Biochemist: How does a small helical protein grip a surface where exposed hydrophobic side chains lie among charged residues and open loop backbone? The site is on a GntR family transcriptional regulator from Streptomyces.

Target sequence: MPEPARVRIEKAVRQRLRDGTYAPGMRLPSEIAFAREFGVSAARIREALLPLKEDGTLYTLGSRGTYVADPGNPRPGEPGSRRNRLDQSLRQRLDDHTYRPLTWLPSLRALAEEFGTSRTTVHTACVALEGEKLLRIVNGVGTFVIHPQKPSARPRAELMPRRSVRGPQQTT

Starting minibinder: DDFYEIMAELYEANPDRYDEIDDYMDEHGGIDSALWRELSNAIINLMARYKSDSGVSAEEVREEFDEILDAILAAIQ

This is the structural model for those sequences.
């Protein structure tokens, strides 16, 4: 059974994103060009790309076209580009445990220096992440990592507990 | 202001405990939110006391932090 065109087109575009055909920051072909390539209407192309726009992989700049998101180097004039770059970097570091749960972030000053921005801008980004329960800002102390973003599907039943590998107190 | 030095020492002293916590989080997608909040508050309050002029010593911080990590590891059993 053939897949719906919408699904086939989305898979093709995601594959091109994975293999680097569409690099971060790149402008995608027009909807008309995609429609010609896939033999469908432009409306069908818009439907196929919608999930990629909704998850933040792609974005539209007014009438100028659709672009691949580049959180490390947002396009000038992109809405929230400086703030979005900071937010995306902090989220990436929380997600990959560069900032581990139960640890403290670098200071607001250190983060501001790293990202070339103000402490106020960093604080505002942290407030947004605190509202999502990823961080806890503790005035006068620091910013604490309290909740990982992603559930894991990996089974762990056979790995626990590491600390009870010995039980010397179990003397009979 | 030895805050970051103490935190680095505590992390370096406990690599296996942090790895176990990370592994648990990867497998289960988190911990019970009420329990997580209680244990997180214990760490936050400890460090807040250390950073204030309350007189909590670095040695007391190390000892209490060790007990908090043990409680976390017991809770994720």
């Amino acid at each position: 059974m053939p897949e719906p065109a919408r699904v086939r087109i989305e898979k093709a575009v995601r594959q091109r994103l994975r293999d680097g055909t569409y690099a971060p920051g790149m402008r995608l072909p027009s909807e008309i060009a995609f429609a010609r390539e896939f033999g469908v209407s432009a409306a069908r192309i818009r439907e196929a790309l919608l999930p990629l726009k909704e998850d933040g992989t792609l974005y539209t700049l007014g009438s100028r076209g659709t672009y691949v998101a580049d959180p490390g180097n947002p396009r000038p004039g992109e809405p929230g580009s400086r703030r979005n770059r900071l937010d995306q970097s902090l989220r990436q570091r929380l997600d990959d445990h560069t900032y581990r749960p139960l640890t403290w972030l670098p200071s607001l000053r250190a983060l501001a220096e790293e990202f070339g921005t103000s402490r106020t801008t960093v604080h505002t980004a942290c407030v947004a992440l605190e509202g999502e329960k990823l961080l806890r800002i503790v005035n006068g102390v620091g910013t604490f990592v309290i909740h990982p973003q992603k559930p894991s599907a990996r089974p762990r039943a056979e790995l626990m507990p590491r600390r009870s590998v010995r039980g010397p107190q179990q003397t009979t | 202001d030895d805050f970051y030095e103490i935190m680095a020492e505590l992390y370096e002293a406990n690599p296996d405990r942090y790895d176990e916590i990370d592994d648990y989080m990867d497998e289960h997608g988190g911990i019970d939110s009420a329990l997580w909040r209680e244990l997180s508050n214990a760490i936050i309050n400890l460090m807040a006391r250390y950073k204030s002029d309350s007189g909590v010593s670095a040695e007391e911080v190390r000892e209490e932090f060790d007990e908090i990590l043990d409680a976390i590891l017991a809770a994720i059993q």

Structural biologist: It has to cover the greasy parts while giving polar groups partners. All structures and outcomes here are computed, not measured. Mutations are always in the 77-residue binder, and every residue we name with a higher number belongs to the target.

Biochemist: What does A8E do in helix 1?

Structural biologist: It ranks worse than the starting design. Ala8 has no steady contact, and the glutamate version cannot be placed reliably, so the contacts offer no explanation.

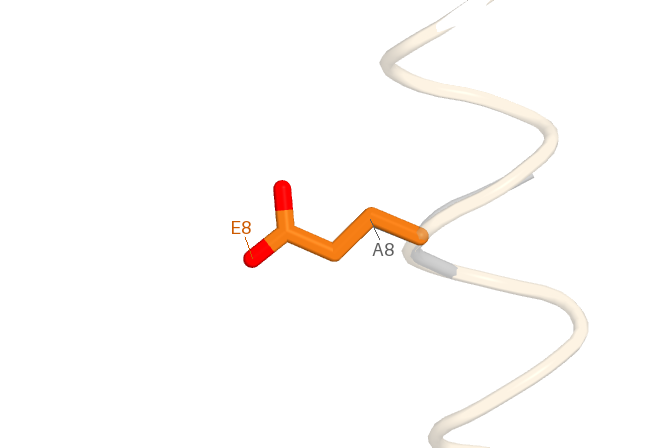
A8E is overlaid on the earlier pose, with the old side chain gray and the new orange; target residues, blue in these close-ups, are too distant to appear. Each close-up shows one of several predicted models, with close polar atoms joined by dashes; the text goes by what most predictions agree on, which may be fewer bonds.

Biochemist: And D22A, D23R and D26A in helix 2, with I44S in helix 3?

Structural biologist: Predicted affinity is far lower, and the pose is uncertain. Asp22 loses the carboxylate that bonds to the target's His97 and Arg100, while serine replaces an isoleucine nestled against Trp104, Arg136, Val138 and Phe144. Either loss could matter; Asp23 and Asp26 make little or no contact.

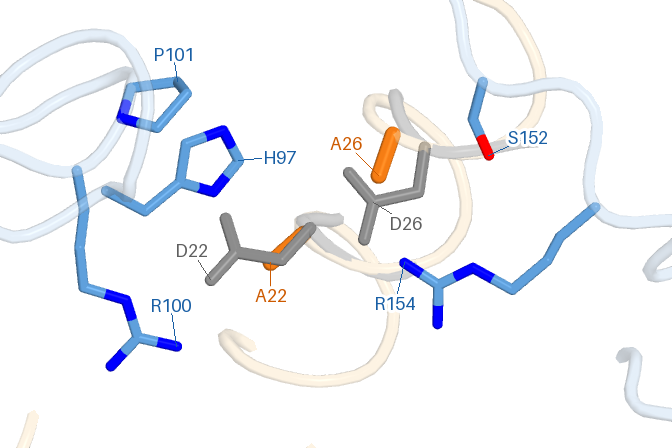
D22A and D26A are overlaid on the earlier pose near His97, Arg100 and Pro101.

Biochemist: What about A8E with S33E, W36L and S40A in helix 3?

Structural biologist: This candidate ranks far better and becomes the best design so far. Glu33 gains a salt bridge to the target's Lys133 and a backbone hydrogen bond with Lys150. Leu36 gives up tryptophan's hydrogen bond to Ile146 but still lies against it and Leu102. Ala40 meets Phe144, as serine did, and Glu8 has no steady partner. The pose shifts, letting binder Ile31 bond backbone to backbone with Pro148. Smaller side chains may allow a closer fit, but no single mutation can be credited.

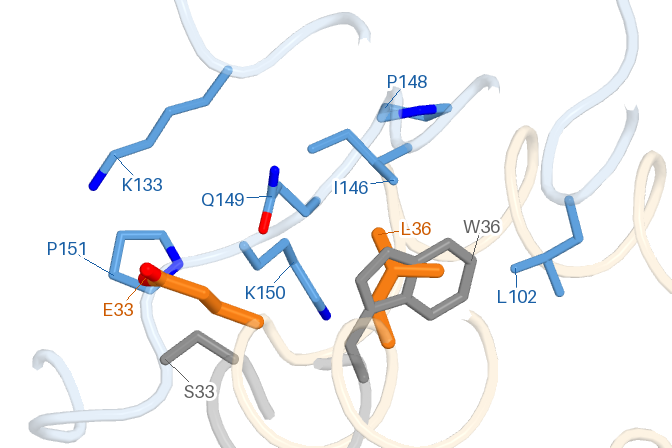
W36L and S33E are shown with Leu102, Lys133, Ile146 and Lys150.

Biochemist: From that design, how do D22T, G30D, E33Q and L36S fare?

Structural biologist: The modelled interaction gets much weaker, with no dependable pose. The charges pairing with Arg100 and Lys133 disappear, as does leucine's cover over Leu102 and Ile146. Aspartate also restricts the flexible loop position 30. Their separate costs are unknown.

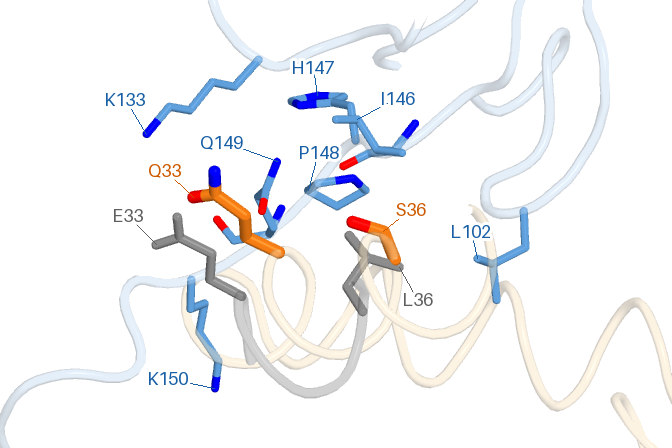
E33Q and L36S are overlaid on the earlier pose beside Leu102, Lys133 and Ile146.

Biochemist: And M25L, G29I, A34T and I44L?

Structural biologist: They are far inferior by the score, leaving the placement unresolved. Met25 in helix 2 lies against Pro101 and Pro148, whereas Gly29 and Ala34 only graze the target. Both leucines keep their positions hydrophobic, so altered shape, or bulk at loop position 29, may be responsible.

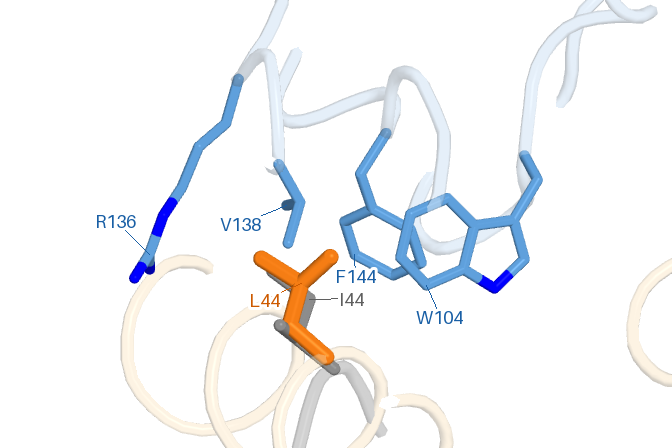
I44L is overlaid on the earlier pose among Trp104, Arg136, Val138 and Phe144.

Biochemist: What happens with F3W, Y11M, D22V and I31D?

Structural biologist: The candidate ranks far worse, and no convincing complex emerges. In helix 1, Phe3 touches Trp104 and Val141, and Tyr11 touches Thr103. Valine cannot supply Asp22's salt bridge. Ile31 bonds to Pro148 and Lys150 through its backbone, which aspartate could in principle do too. The cause isn't isolated.

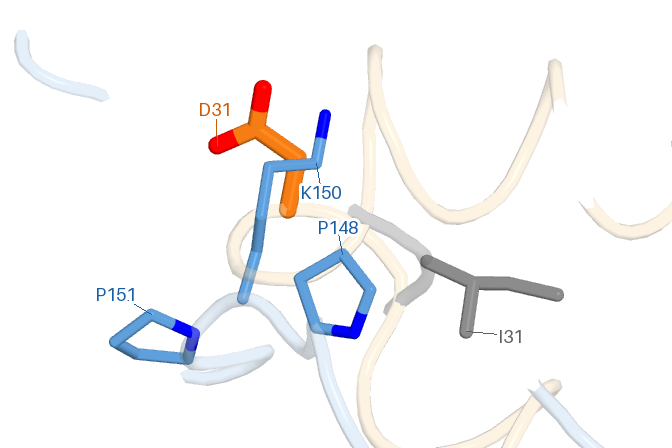
I31D is overlaid on the earlier pose near Pro148, Lys150 and Pro151.

Biochemist: How about L36I alone?

Structural biologist: Predicted affinity is lower. Isoleucine meets the same Leu102, Ile146 and Gln149, so contacts don't explain the drop. Branching nearer the backbone may suit this helix or patch less well.

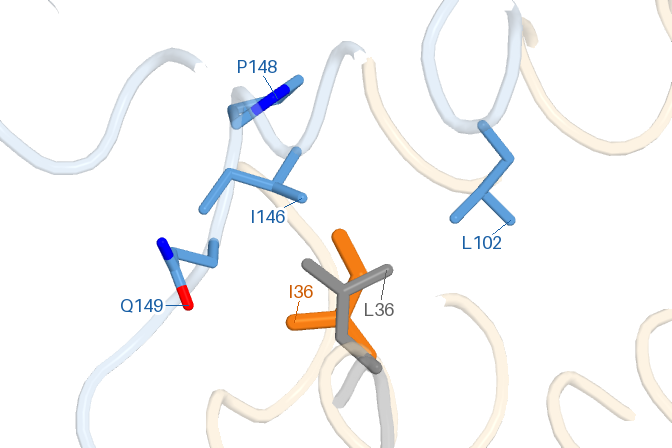
L36I is shown with Leu102, Ile146, Pro148 and Gln149.

Biochemist: And Y4F, in helix 1?

Structural biologist: It ranks far worse, with no trustworthy pose. Tyr4 rests against the target's Pro106 and Ser107. Only a hydroxyl is removed, which suggests that group matters, although no hydrogen bond to the target accounts for it.

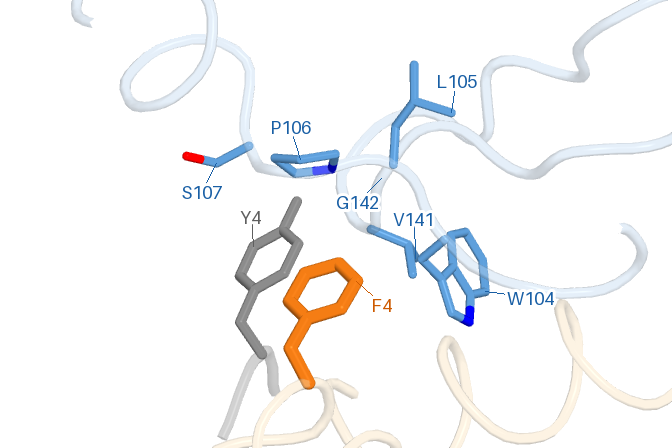
Y4F is overlaid on the earlier pose near Trp104, Pro106 and Ser107.

Biochemist: What does A48V do in helix 3?

Structural biologist: The modelled interaction gets weaker. Alanine skims Val141, and valine skims Val138 as well without settling against either. The added bulk seems to buy no useful packing.

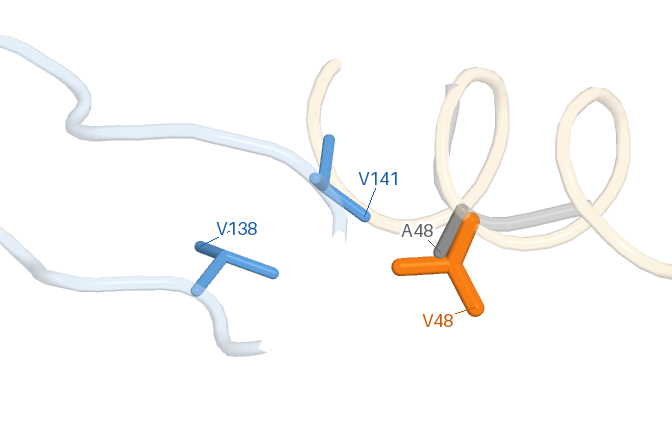
A48V is shown near Val138 and Val141, with the old binder overlaid on the new pose.

Biochemist: And M7K, in helix 1?

Structural biologist: It is superior by the score and is carried forward. Lysine keeps methionine's contact with Trp104 and adds a hydrogen bond to the backbone of Val141. Its hydrocarbon stem can cover the ring while its amine reaches a carbonyl, which plausibly explains the gain. The pose also shifts: binder Tyr18 regains Leu102, while Phe3 leaves Trp104.

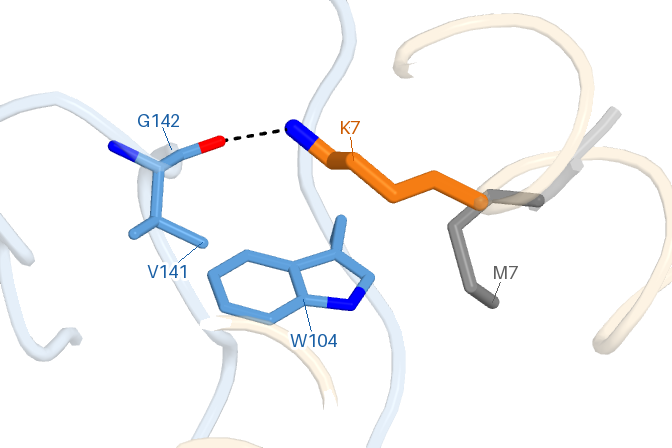
M7K is shown with Trp104, Val141 and Gly142.

Biochemist: With Lys7 in place, what about Y11I, A40F, N41M and I44Y?

Structural biologist: Predicted affinity is much lower, and the binding mode is unclear. Ala40 and Ile44 both meet Phe144, so two aromatic replacements may crowd that surface. Tyr11's contact with Thr103 and Asn41's slight one with Arg136 could also be disturbed.

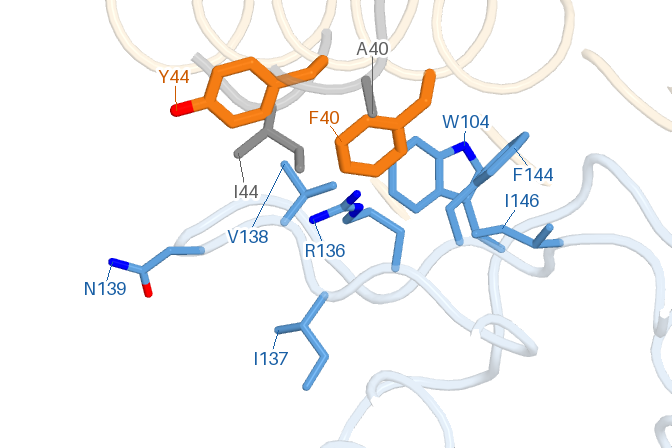
I44Y and A40F are shown with Trp104, Arg136, Val138 and Phe144.

Biochemist: And A40L by itself?

Structural biologist: That ranks far worse. Alanine sits against Phe144, but leucine meets Leu102 instead. The binder shifts, and its Met25 loses Pro148 and Gln149. Despite new contacts elsewhere, the space beside Phe144 appears to need a small residue.

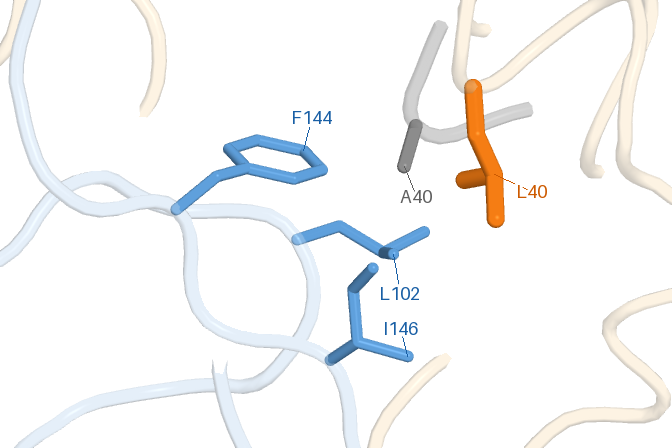
A40L is shown near Leu102, Phe144 and Ile146, with the old binder overlaid on the new pose.

Biochemist: How do Y18N, L36E, N41D and I44M fare?

Structural biologist: The modelled interaction becomes far weaker, without a settled pose. Tyr18 in helix 2 spans Arg100, Leu102 and Thr103 and hydrogen-bonds to Leu102's backbone, a reach asparagine lacks. Glutamate puts charge against Leu102 and Ile146. Both look costly, but the changes at 41 and 44, near Arg136, may contribute.

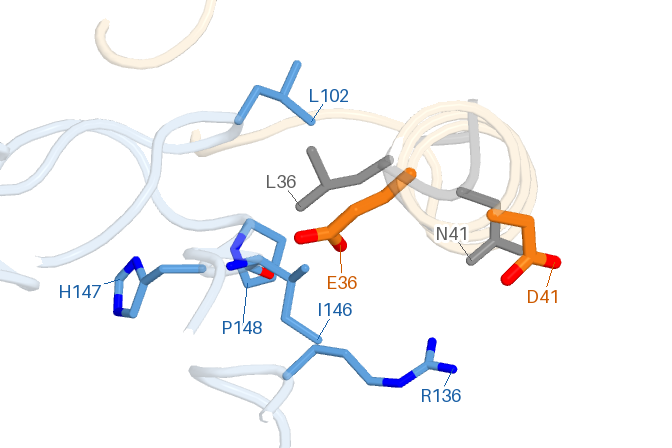
L36E and N41D are overlaid on the earlier pose near Leu102, Arg136 and Ile146.

Biochemist: What about Y11M alone?

Structural biologist: Predicted affinity is essentially unchanged, so Tyr11 stays. Methionine keeps the Thr103 contact and also reaches Trp104, suggesting that a ring is dispensable here.

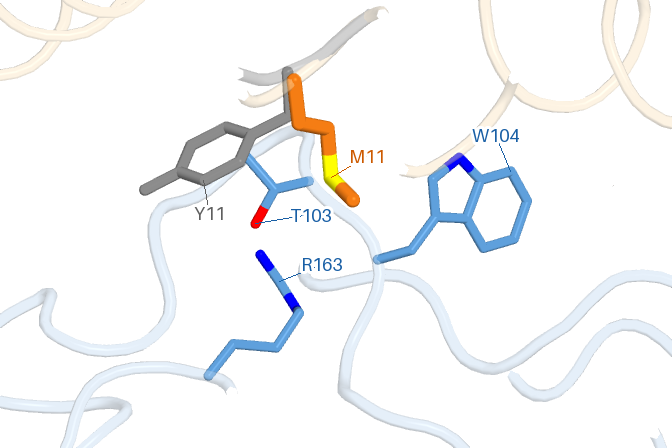
Y11M is shown near Thr103 and Trp104, with the old binder overlaid on the new pose.

Biochemist: And I44Y alone?

Structural biologist: It is far inferior by the score. Isoleucine fits among Trp104, Arg136, Val138 and Phe144; tyrosine keeps only Val138, and the pose moves. The long, flat ring probably cannot fit where the compact side chain does.

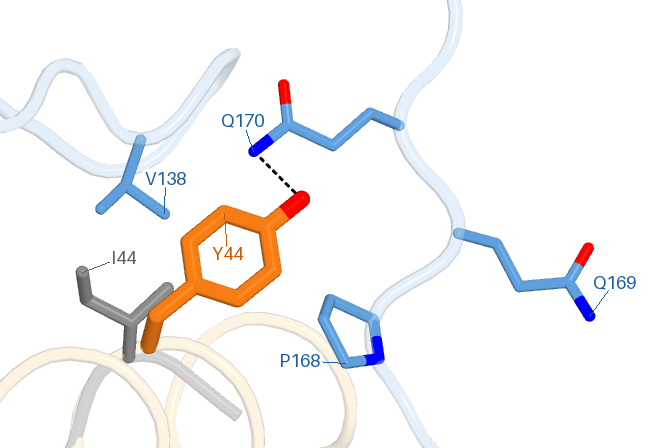
I44Y is shown near Val138, with the old binder overlaid on the new pose.

Biochemist: What do F3Y, M25F, L36A and A40L do together?

Structural biologist: They rank far worse, and the model cannot place the binder with confidence. A40L is already damaging alone. In addition, a rigid ring replaces the flexible Met25 between His97, Pro101 and Pro148, alanine offers less cover for Leu102 and Ile146, and position 3, beside Val141, gains a hydroxyl.

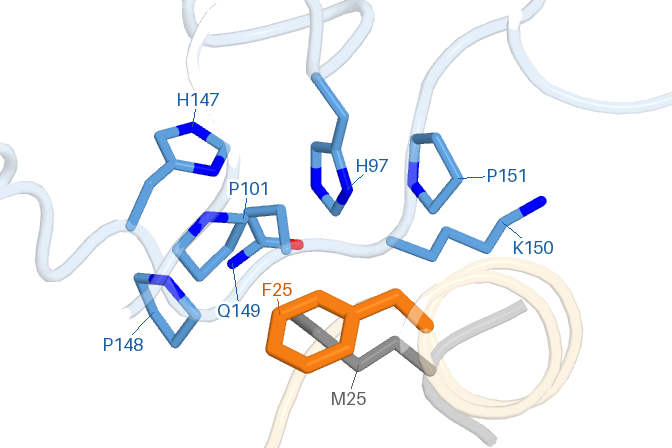
M25F is overlaid on the earlier pose among His97, Pro101 and Pro148.

Biochemist: Which design is best overall?

Structural biologist: The one carrying M7K, A8E, S33E, W36L and S40A. It ranks far better than the start, and its predicted interface is confident.

Final sequence: DDFYEIKEELYEANPDRYDEIDDYMDEHGGIDEALLRELANAIINLMARYKSDSGVSAEEVREEFDEILDAILAAIQ

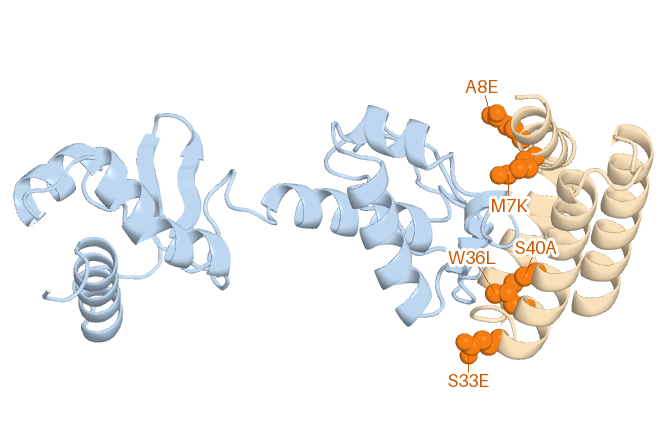
The final complex shows the target in pale blue and the binder in pale orange, with side chains that differ from the start as orange spheres.

Biochemist: So what does this target want from a binder?

Structural biologist: The predictions favor a closely fitted hydrophobic face on helix 3: leucine at 36 against the target's Leu102 and Ile146, a small alanine at 40 against Phe144, and isoleucine at 44 among Trp104, Val138 and Phe144. Around it, they favor lysine at 7, covering Trp104 and bonding to Val141's backbone, and tyrosine at 4, for unclear reasons. Position 11 accepts tyrosine or methionine.

The best model also uses Tyr18 along Arg100 to Thr103, Asp19 and Asp22 against Arg100, and Met25 and Ile31 against Pro148, though none is tested alone. Glu33's salt bridge does not persist in it.

The predictions argue against bulk at 40, tyrosine at 44, isoleucine at 36, valine at 48 and phenylalanine at 4. On this surface, shape appears to count for more than added hydrophobicity.